# Tuning a helical minibinder against a PIN family protein

The target was a putative toxin-antitoxin system toxin component of the PIN family, from Candidatus Beckwithbacteria, possibly a single domain of that protein.

Target sequence: MTKRLPRLVLDTNVYISAFLFGGNADKCLDLAREGEINLIISSEILLELAEKLSGKFFWTEKDIVKVIRRIGDLATMVQPKQKLECALAGKADYLVTGDKKHLLVLKSFQGIKIINPAELLAISS

Starting binder, a 64-residue minibinder: DDEDFFDVLRRNRRRARRLFRAIKRAGDPDLVRAFVEIFGPVLAVDPDGRPILEAFERFLREHQ

Predicted starting complex, target first:
């Protein structure tokens, strides 16, 4: 019996991949927009996202503000310092990431499943 | 508004694609190395992005 939406934290590279390349990362954001998942985010993740878009990808400030505002409207805000703390504080079911070296190798952390965007889409189908 | 959001994405996706093509056309190992450093973590997120990243990484190996 499904009572509530899956709760997901996406790392900043997943957001940036969605924004620049689309693909499975963008489809993960589509799930949030369509009400199929509950996206969890923190101010630290939003700040890191804004900093990377500005400093590494040279987005205009105007574009960054529009995207950050939309993600903030779409997501449930929690107050943690790091991605794993954000997932714990938000009672996330999944942490969605592309980090094979440090995060995906863990497979799970304190009840949180660590997967990539393709794996998330396979589960929700 | 969602239209503003999608307009931002479309514009910046076009910009990224033009950059990829320019980097590939130039064939300059220093530019490819910088590109892989910046875009590698983002391209690695998705199995569909891995071939793009692997092609640039292969270029670097062949031009050392």
């Amino acid at each position: 019996m499904t009572k509530r939406l899956p709760r997901l934290v996406l790392d900043t590279n997943v957001y940036i991949s969605a924004f620049l390349f689309g693909g499975n990362a963008d489809k993960c954001l589509d799930l949030a927009r369509e009400g199929e998942i509950n996206l969890i985010i923190s101010s630290e993740i939003l700040l890191e996202l804004a900093e990377k878009l500005s400093g590494k990808f040279f987005w205009t400030e105007k574009d960054i503000v529009k995207v950050i505002r939309r993600i903030g409207d779409l997501a449930t805000m929690v107050q943690p310092k790091q991605k794993l703390e954000c997932a714990l504080a938000g009672k996330a079911d999944y942490l969605v990431t592309g980090d094979k070296k440090h995060l995906l190798v863990l497979k799970s952390f304190q009840g949180i499943k660590i997967i990539n965007p393709a794996e998330l889409l396979a589960i929700s189908s | 508004d969602d239209e503003d959001f999608f307009d931002v994405l479309r514009r910046n996706r076009r910009r990224a694609r033009r950059l990829f093509r320019a980097i590939k056309r130039a064939g300059d190992p220093d530019l490819v190395r910088a590109f892989v450093e910046i875009f590698g973590p983002v391209l690695a997120v998705d199995p569909d992005g891995r071939p793009i990243l692997e092609a640039f990484e292969r270029f670097l190996r062949e031009h050392q």

All structures and binding outcomes here were predicted from modeled complexes, not measured.

The starting design gripped mainly through two helices. The first laid hydrophobic side chains against the target's Phe19, Trp59 and Val67, flanked by salt bridges to its Asp26, Asp63 and Arg70. The second covered the target's Ser17, Phe21 and Phe57. Each mutant was built on the current lead, the best design so far, and every substitution was in the binder.

## 1. Arg11→His/Asn12→Phe/Leu43→Trp

Arg11 formed a salt bridge with the target's Asp63, while Asn12 hydrogen-bonded to that aspartate and touched the target's Trp59. Leu43 rested on the target's Phe21.

This mutant was predicted to be a much weaker binder than the starting design. It had no reliable pose, so its contacts could not be read, but leaving the target's Asp63 without these polar partners was a plausible cost.

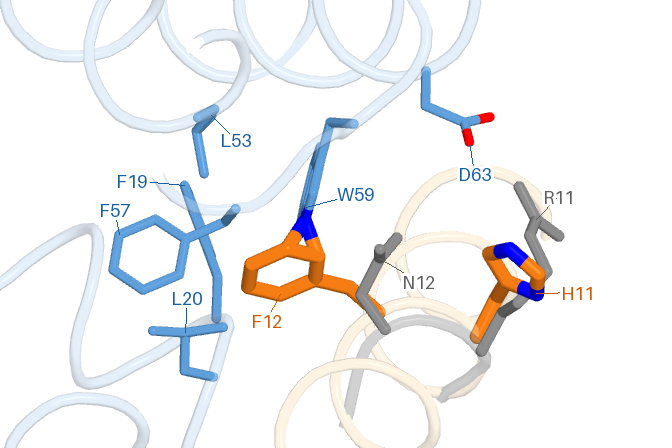
Asn12→Phe and Arg11→His near the target's Trp59 and Asp63, with old side chains gray, new ones orange and target residues blue. Throughout, dashed lines are the polar contacts of just the one model drawn; only those that persist from model to model count as bonds in the text.

## 2. Arg13→Leu/Arg15→His/Phe20→Pro

Arg13 bridged to the target's Asp26, packed on its Leu20 and hydrogen-bonded to its backbone at Ala18 and Phe19. Arg15 bonded to the target's Phe58 backbone, and Phe20 met the target's Phe21.

These substitutions greatly impaired predicted binding and left the placement uncertain. Leucine cannot reproduce arginine's polar bonds, and proline may have distorted the first helix.

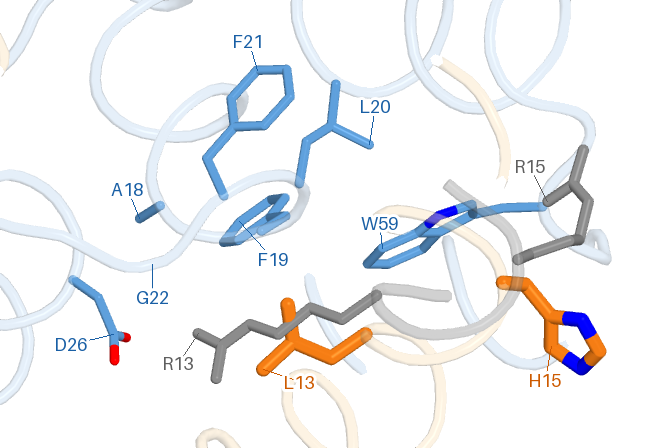
Arg13→Leu and Arg15→His with the target's Ala18, Phe19, Asp26 and Trp59.

## 3. Arg13→Trp/Ala44→Met/Val45→Trp

Arg13 held its polar network around the target's Asp26. Ala44 grazed the target's Gly98, and Val45 sat among the target's Asn13, Val14, Ser17, Gly98 and Pro117.

The modeled hold on the target became far looser, with no dependable pose. Arg13's charge was again gone, and tryptophan may have been too bulky for Val45's niche.

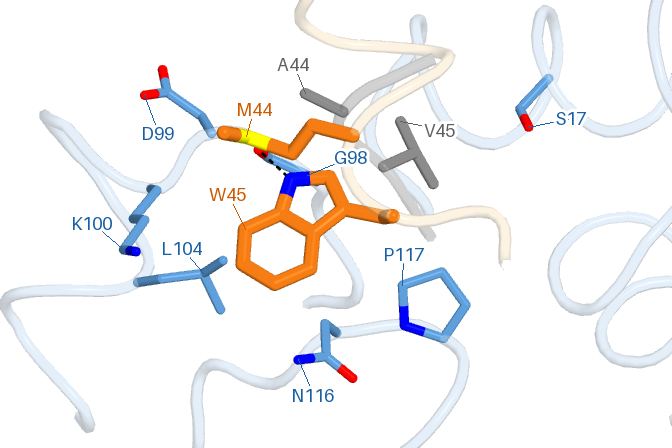
Val45→Trp and Ala44→Met beside the target's Ser17, Gly98 and Pro117.

## 4. Phe5→Leu/Ile38→Glu/Val45→Ala

Phe5 packed against the target's Phe19, Val67 and Arg70, and Ile38 against the target's Lys56 and Phe57. Val45 occupied the niche by the target's Val14.

With these substitutions, the binder was expected to bind more loosely. No clear arrangement emerged. Smaller side chains at positions 5 and 45 may have sacrificed packing, obscuring whatever Glu38 did.

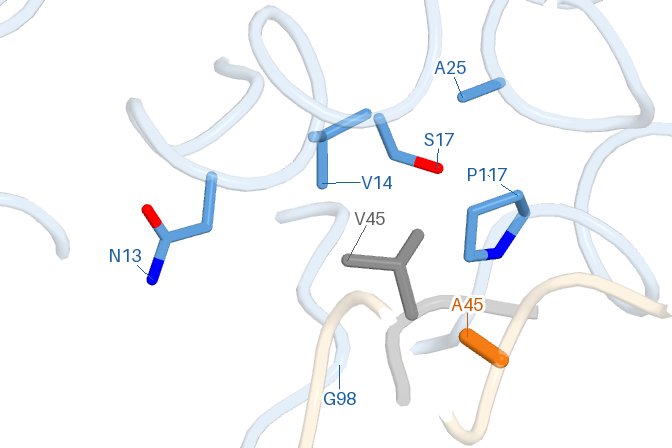
Val45→Ala among the target's Asn13, Val14, Ser17 and Pro117.

## 5. Asp4→Pro/Leu9→Ala/Leu43→Glu

Asp4 only brushed the target's Lys66, whereas Leu9 and Leu43 covered the target's Phe19 and Phe21, respectively.

When this mutant was modeled, the complex was strongly destabilized and its geometry unresolved. Trimming one leucine and replacing the other with a charge probably left those aromatic rings poorly covered.

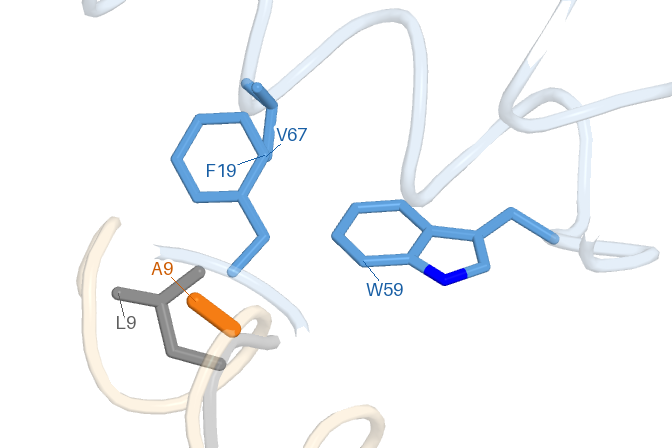
Leu9→Ala near the target's Phe19, Trp59 and Val67.

## 6. Asp2→Tyr/Phe5→Met/Phe20→Leu

Asp2 paired with the target's Arg70, which Phe5 also touched. Phe20 lay against the target's Phe21.

The combination was predicted to be detrimental to binding, and the binder could not be placed with confidence. Loss of the salt bridge or of either aromatic ring could have contributed.

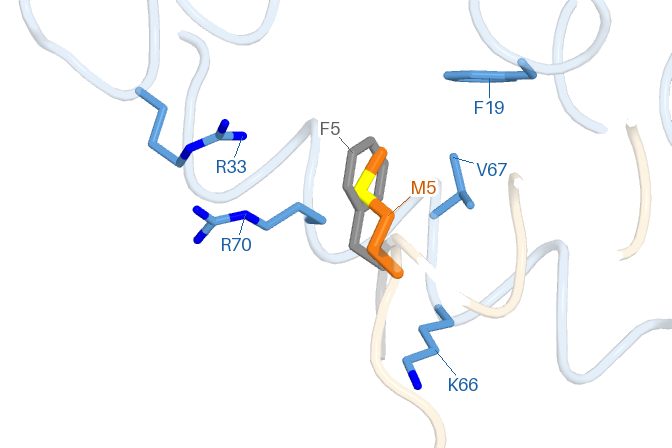
Phe5→Met beside the target's Phe19, Val67 and Arg70.

## 7. Val8→Leu/Asp30→Glu/Phe39→Leu

Val8 nestled among the target's Trp59, Asp63, Lys66 and Val67. Asp30 had no lasting contact, and Phe39 packed on the target's Phe21 and Phe57.

The result was a weaker predicted binder than the current lead, without a trustworthy pose. Leucine might have crowded Val8's site, though its effect was not isolated.

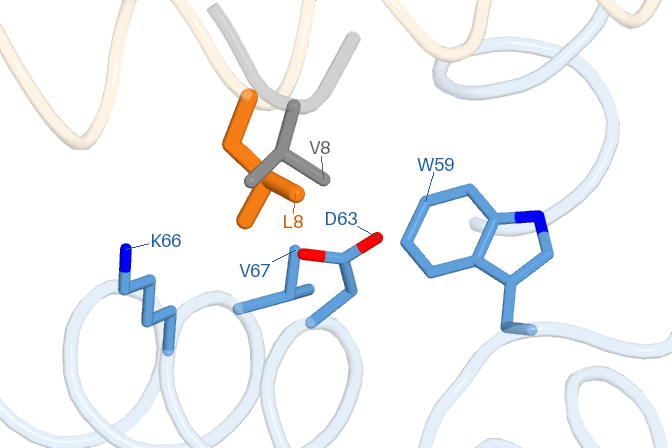
Val8→Leu among the target's Trp59, Asp63, Lys66 and Val67.

## 8. Phe5→Glu/Phe6→Arg/Val45→Ala

Phe5 covered the target's Phe19 and Val67, Phe6 leaned on the target's Arg33, and Val45 touched the target's Val14 and Pro117.

This set sharply impaired computed binding, leaving no settled complex. It probably hurt to put a carboxylate on a hydrophobic patch and a positive charge beside the target's Arg33.

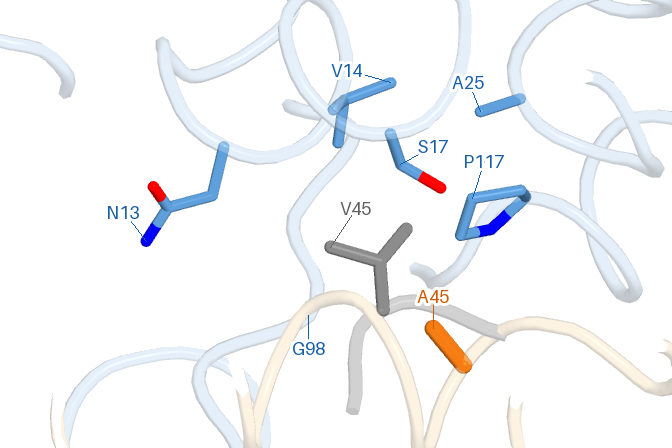
Val45→Ala with the target's Val14, Ser17, Gly98 and Pro117.

## 9. Arg15→Trp/Leu43→Phe/Ala44→Val

Arg15 hydrogen-bonded to the target's Phe58 backbone, Leu43 contacted the target's Phe21, and Ala44 lay at the fringe of the target's Gly98.

The predicted grip loosened, and the pose was uncertain. The added hydrophobic bulk may have fitted poorly, but the contacts offered no specific explanation.

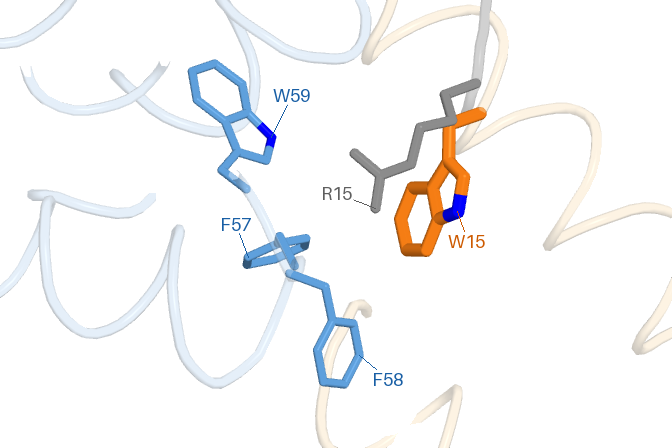
Arg15→Trp near the target's Phe57, Phe58 and Trp59.

## 10. Ala16→Asn/Pro41→Arg/Asp46→Glu

Ala16 made no steady contact, and Pro41 skimmed the target's Asn13. Asp46, in a loop, hydrogen-bonded to the backbone and side chain of the target's Asn24.

Once these were introduced, the binder was expected to attach more weakly, with no well-defined position. Glutamate's extra length may have misaligned the loop's hydrogen bonds.

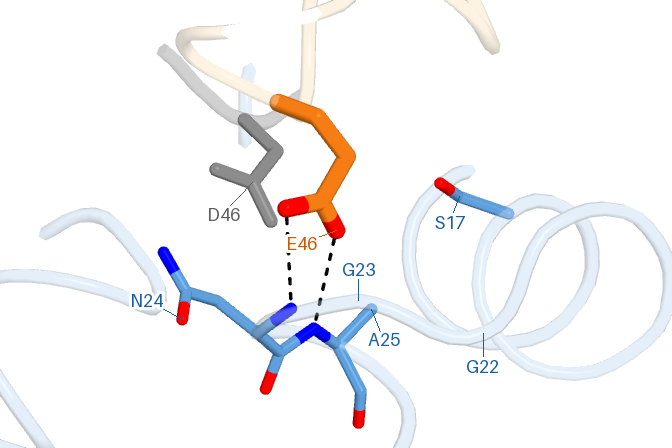
Asp46→Glu beside the target's Gly22, Gly23 and Asn24.

## 11. Phe5→Glu/Arg11→His/Val42→Leu

Phe5 packed on the target's Phe19, and Arg11 paired with the target's Asp63. Val42 fitted against the target's Ile16, Ser17, Phe21 and Phe57, with a backbone hydrogen bond to that serine.

The modeled complex was heavily destabilized and lacked a credible pose. Glu5 and His11 had each appeared in poor mutants already, so Leu42 could not be singled out.

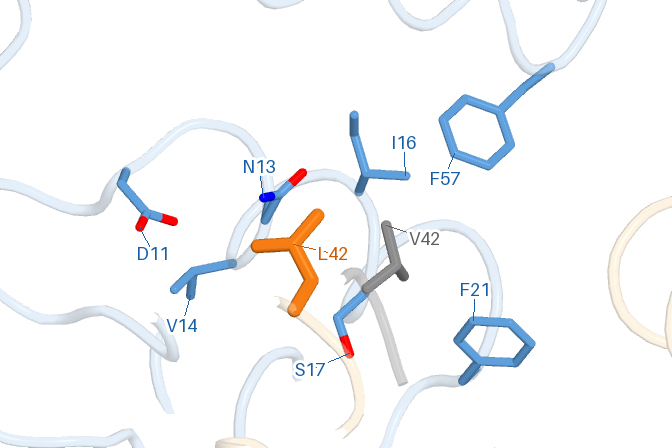
Val42→Leu, overlaid on the earlier design's pose, near the target's Ile16, Ser17, Phe21 and Phe57.

## 12. Leu9→Phe/Val45→Ile/Asp48→Asn

Leu9 touched the target's Phe19, Val45 sat between the target's Val14 and Pro117, and Asp48 made only glancing contact with the target's Asn24.

These substitutions were predicted to be highly detrimental, and no convincing pose was found. Although chemically conservative, they enlarged side chains at two sites that may have had little spare room.

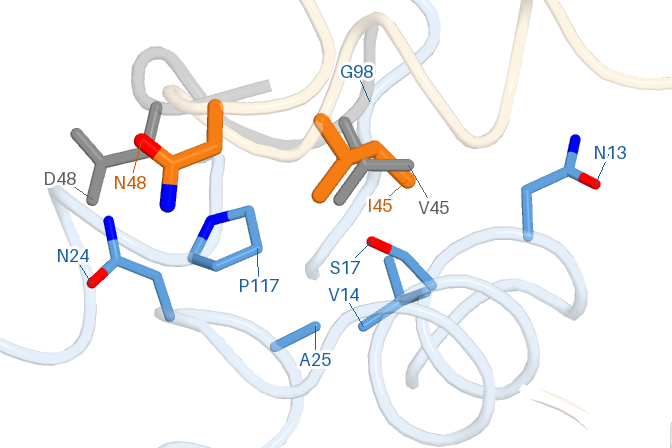
Val45→Ile and Asp48→Asn near the target's Val14, Ser17, Asn24 and Pro117.

## 13. Phe5→Tyr/Ile38→Asp/Phe39→Val

Phe5 lay on the target's Phe19, Val67 and Arg70. Ile38 packed on the target's Lys56 and Phe57, and Phe39 on the target's Phe21 and Phe57.

This mutant was a much stronger predicted binder and became the current lead, carrying all three substitutions forward.

Tyr5 preserved the ring's packing. Asp38 still lay along the target's Lys56 and now formed a salt bridge with it, while Val39 kept only the target's Phe57. Elsewhere, Arg13 gained packing on the target's Phe19, Leu19 reached the target's Phe58, and Arg15 traded its backbone bond for a salt bridge to the target's Asp63. Val42 lost its hydrogen bond and its contact with the target's Phe21.

Charge pairing at position 38 was a plausible benefit. However, glutamate there had not rescued mutant 4, so side-chain length or the accompanying substitutions probably mattered too.

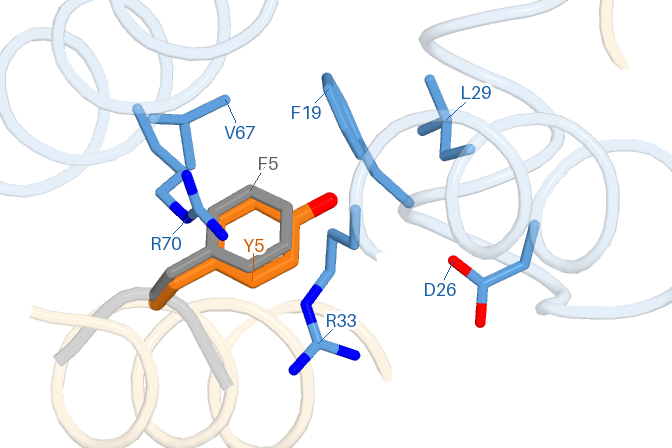
Phe5→Tyr among the target's Phe19, Arg33, Val67 and Arg70.

## 14. Val8→Leu/Phe35→Ile/Pro41→Gly

In the new lead, Val8 still sat by the target's Trp59 and Val67. Phe35 had no persistent target contact, and Pro41 packed on the target's Asn13.

Together these severely impaired predicted binding and left the pose in doubt. Crowding at position 8 was again possible, as was a disturbance of the binder's own packing around Phe35.

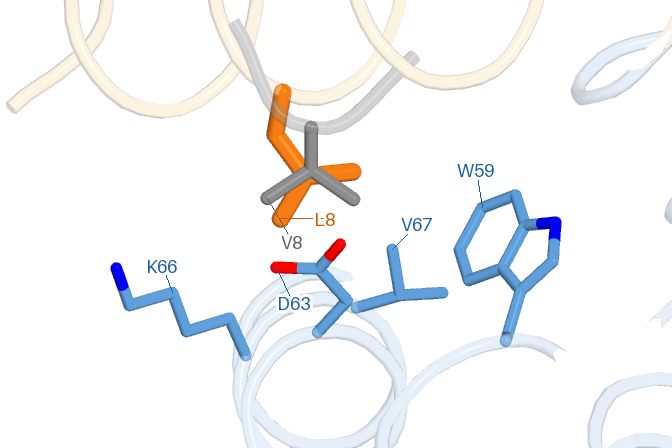
Val8→Leu beside the target's Trp59, Asp63 and Val67.

## 15. Val8→Leu/Ala34→Glu/Phe35→Ile

Of these residues, only Val8 steadily touched the target, at its Trp59, Asp63, Lys66 and Val67.

The computed hold was far looser than the current lead's, again with no reliable placement. Leu8 and Ile35 were shared with the previous mutant, which cast suspicion on them without separating their effects.

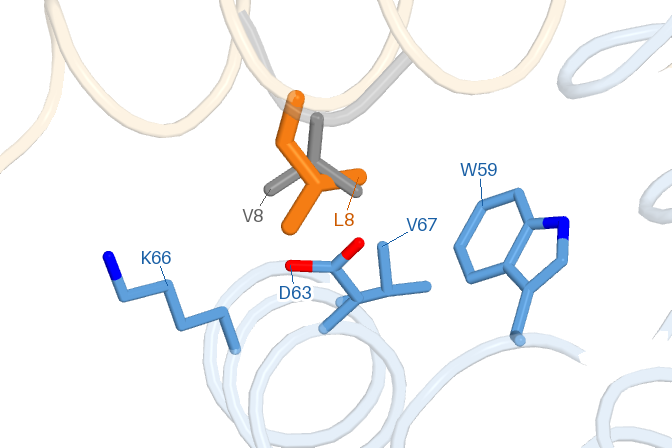
Val8→Leu facing the target's Trp59, Lys66 and Val67.

## 16. Leu9→Phe/Arg15→Thr/Val42→Arg

Leu9 covered the target's Phe19, and Arg15 bridged to the target's Asp63. Val42 was tucked against the target's Asn13, Ile16, Ser17 and Phe57.

This variant was expected to bind much more loosely, and its orientation was unresolved. A long, charged arginine probably suited Val42's compact site poorly, and threonine could not keep the salt bridge.

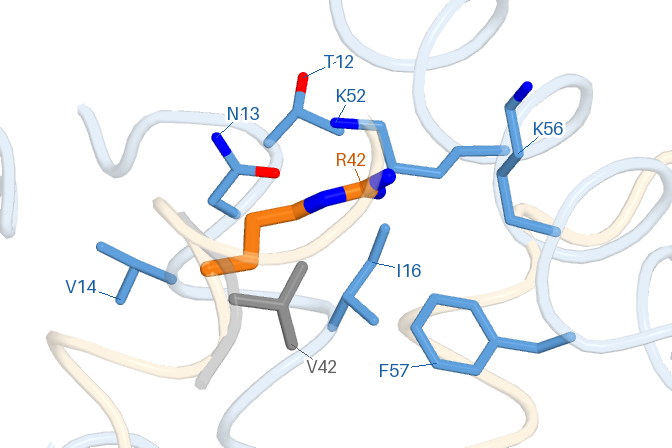
Val42→Arg, superimposed on the earlier design's pose, near the target's Asn13, Ile16, Lys56 and Phe57.

## 17. Asn12→Gln/Arg25→Ala/Pro41→Gly

Asn12 packed on the target's Trp59 and hydrogen-bonded to its Asp63. Arg25 had no regular target contact, and Pro41 rested on the target's Asn13.

When this mutant was modeled, the complex was stabilized. It became the current lead, with all three substitutions retained.

Gln12 kept the old contacts and added a hydrogen bond to the target's Trp59, suggesting that the longer amide reached better. Ala25 remained out of contact. Gly41 scarcely met the target's Asn13, against which Val45 now packed. Arg15's salt bridge and Leu19's packing disappeared, so neither seemed essential. Gly41 had also been in mutant 14, whose decline may therefore have come from its other substitutions.

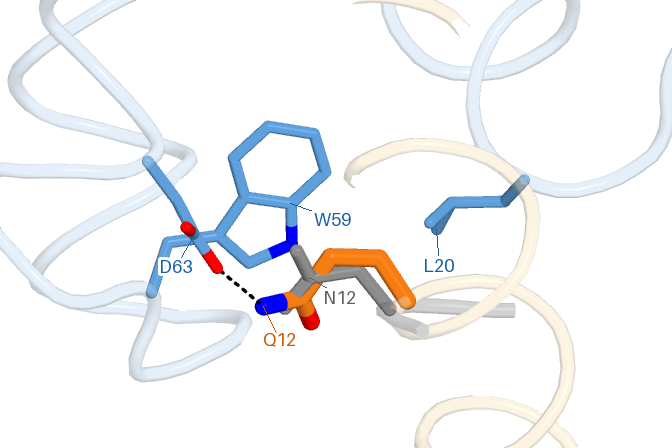
Asn12→Gln with the target's Leu20, Trp59 and Asp63.

## 18. Tyr5→Phe/Gln12→Asn/Asp38→Ile

These substitutions restored starting residues. In the current lead, Tyr5 also hydrogen-bonded to the target's Arg33, and Gln12 bonded to the target's Trp59 and Asp63. Asp38 paired with the target's Lys56 and made a backbone hydrogen bond to its Lys52.

The reversion was predicted to be very detrimental and gave no dependable pose. Removing the hydroxyl, the longer amide and the carboxylate together supported their value as a group, without ranking them.

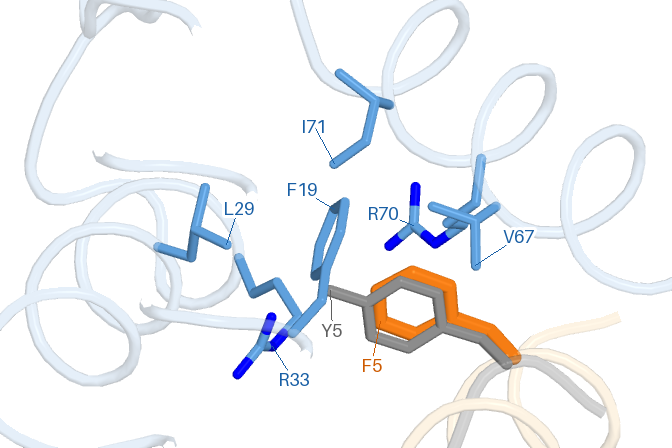
Tyr5→Phe near the target's Phe19, Arg33, Val67 and Arg70.

## 19. Leu9→Ser/Gln12→Met/Phe20→Met

Leu9 and Phe20 packed on the target's Phe19 and Phe21, respectively, while Gln12 linked the target's Trp59 and Asp63.

The mutant was a far weaker predicted binder than the current lead, with no clear binding mode. Methionine lacks glutamine's hydrogen-bonding amide, and the other substitutions probably thinned the cover over the target's phenylalanines.

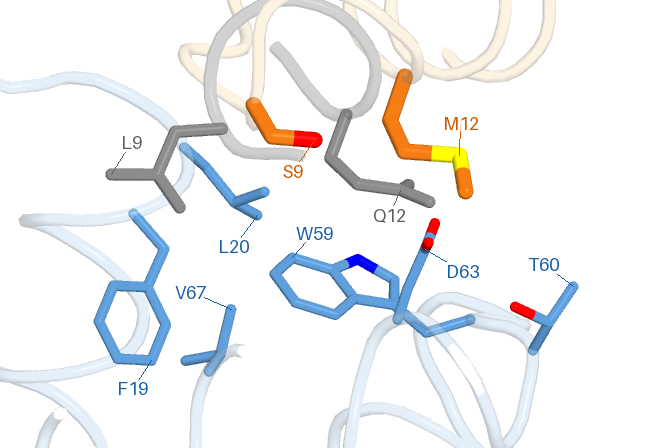
Gln12→Met and Leu9→Ser, laid over the earlier design's pose, near the target's Phe19, Trp59 and Asp63.

## The final design and what the target wants

The best design was mutant 17, carrying Phe5→Tyr/Asn12→Gln/Arg25→Ala/Ile38→Asp/Phe39→Val/Pro41→Gly. It was predicted to bind far better than the start, with a confidently modeled interface.

Final sequence: DDEDYFDVLRRQRRRARRLFRAIKAAGDPDLVRAFVEDVGGVLAVDPDGRPILEAFERFLREHQ

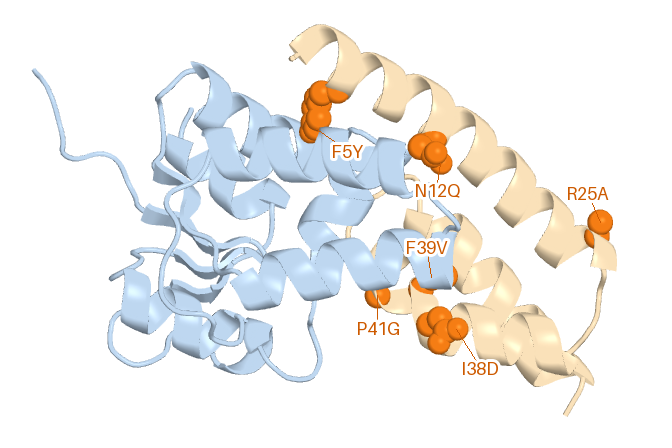
The whole final complex, with the target pale blue, the binder pale orange and side chains that differ from the start as orange spheres.

No substitution was tested alone, so these preferences are inferences. On the binder's first helix, the predictions favor Tyr5, Val8 and Leu9 over the target's Phe19 and Val67 patch, with Tyr5 also bonding to the target's Arg33. They favor polar partners around that patch: Asp2 for the target's Arg70, Arg11 for its Asp63, Gln12 for its Trp59 and Asp63, and Arg13 for its Asp26 and nearby backbone.

On the second helix, they favor an acidic Asp38 beside the target's Lys56, compact valines at 39 and 42 against its Phe57, and another at 45 by its Val14 and Pro117. The target's Phe21 appears to want hydrophobic cover, supplied chiefly by the binder's Phe20, Leu43 and Ile52. The binder's Arg50 remained near the target's Lys100, a possible repulsion that went untested.

The predictions disfavor combinations that enlarge binder positions 8, 42 or 45, resize Leu9, put charges on the hydrophobic patches, or strip the polar groups from positions 11 to 13.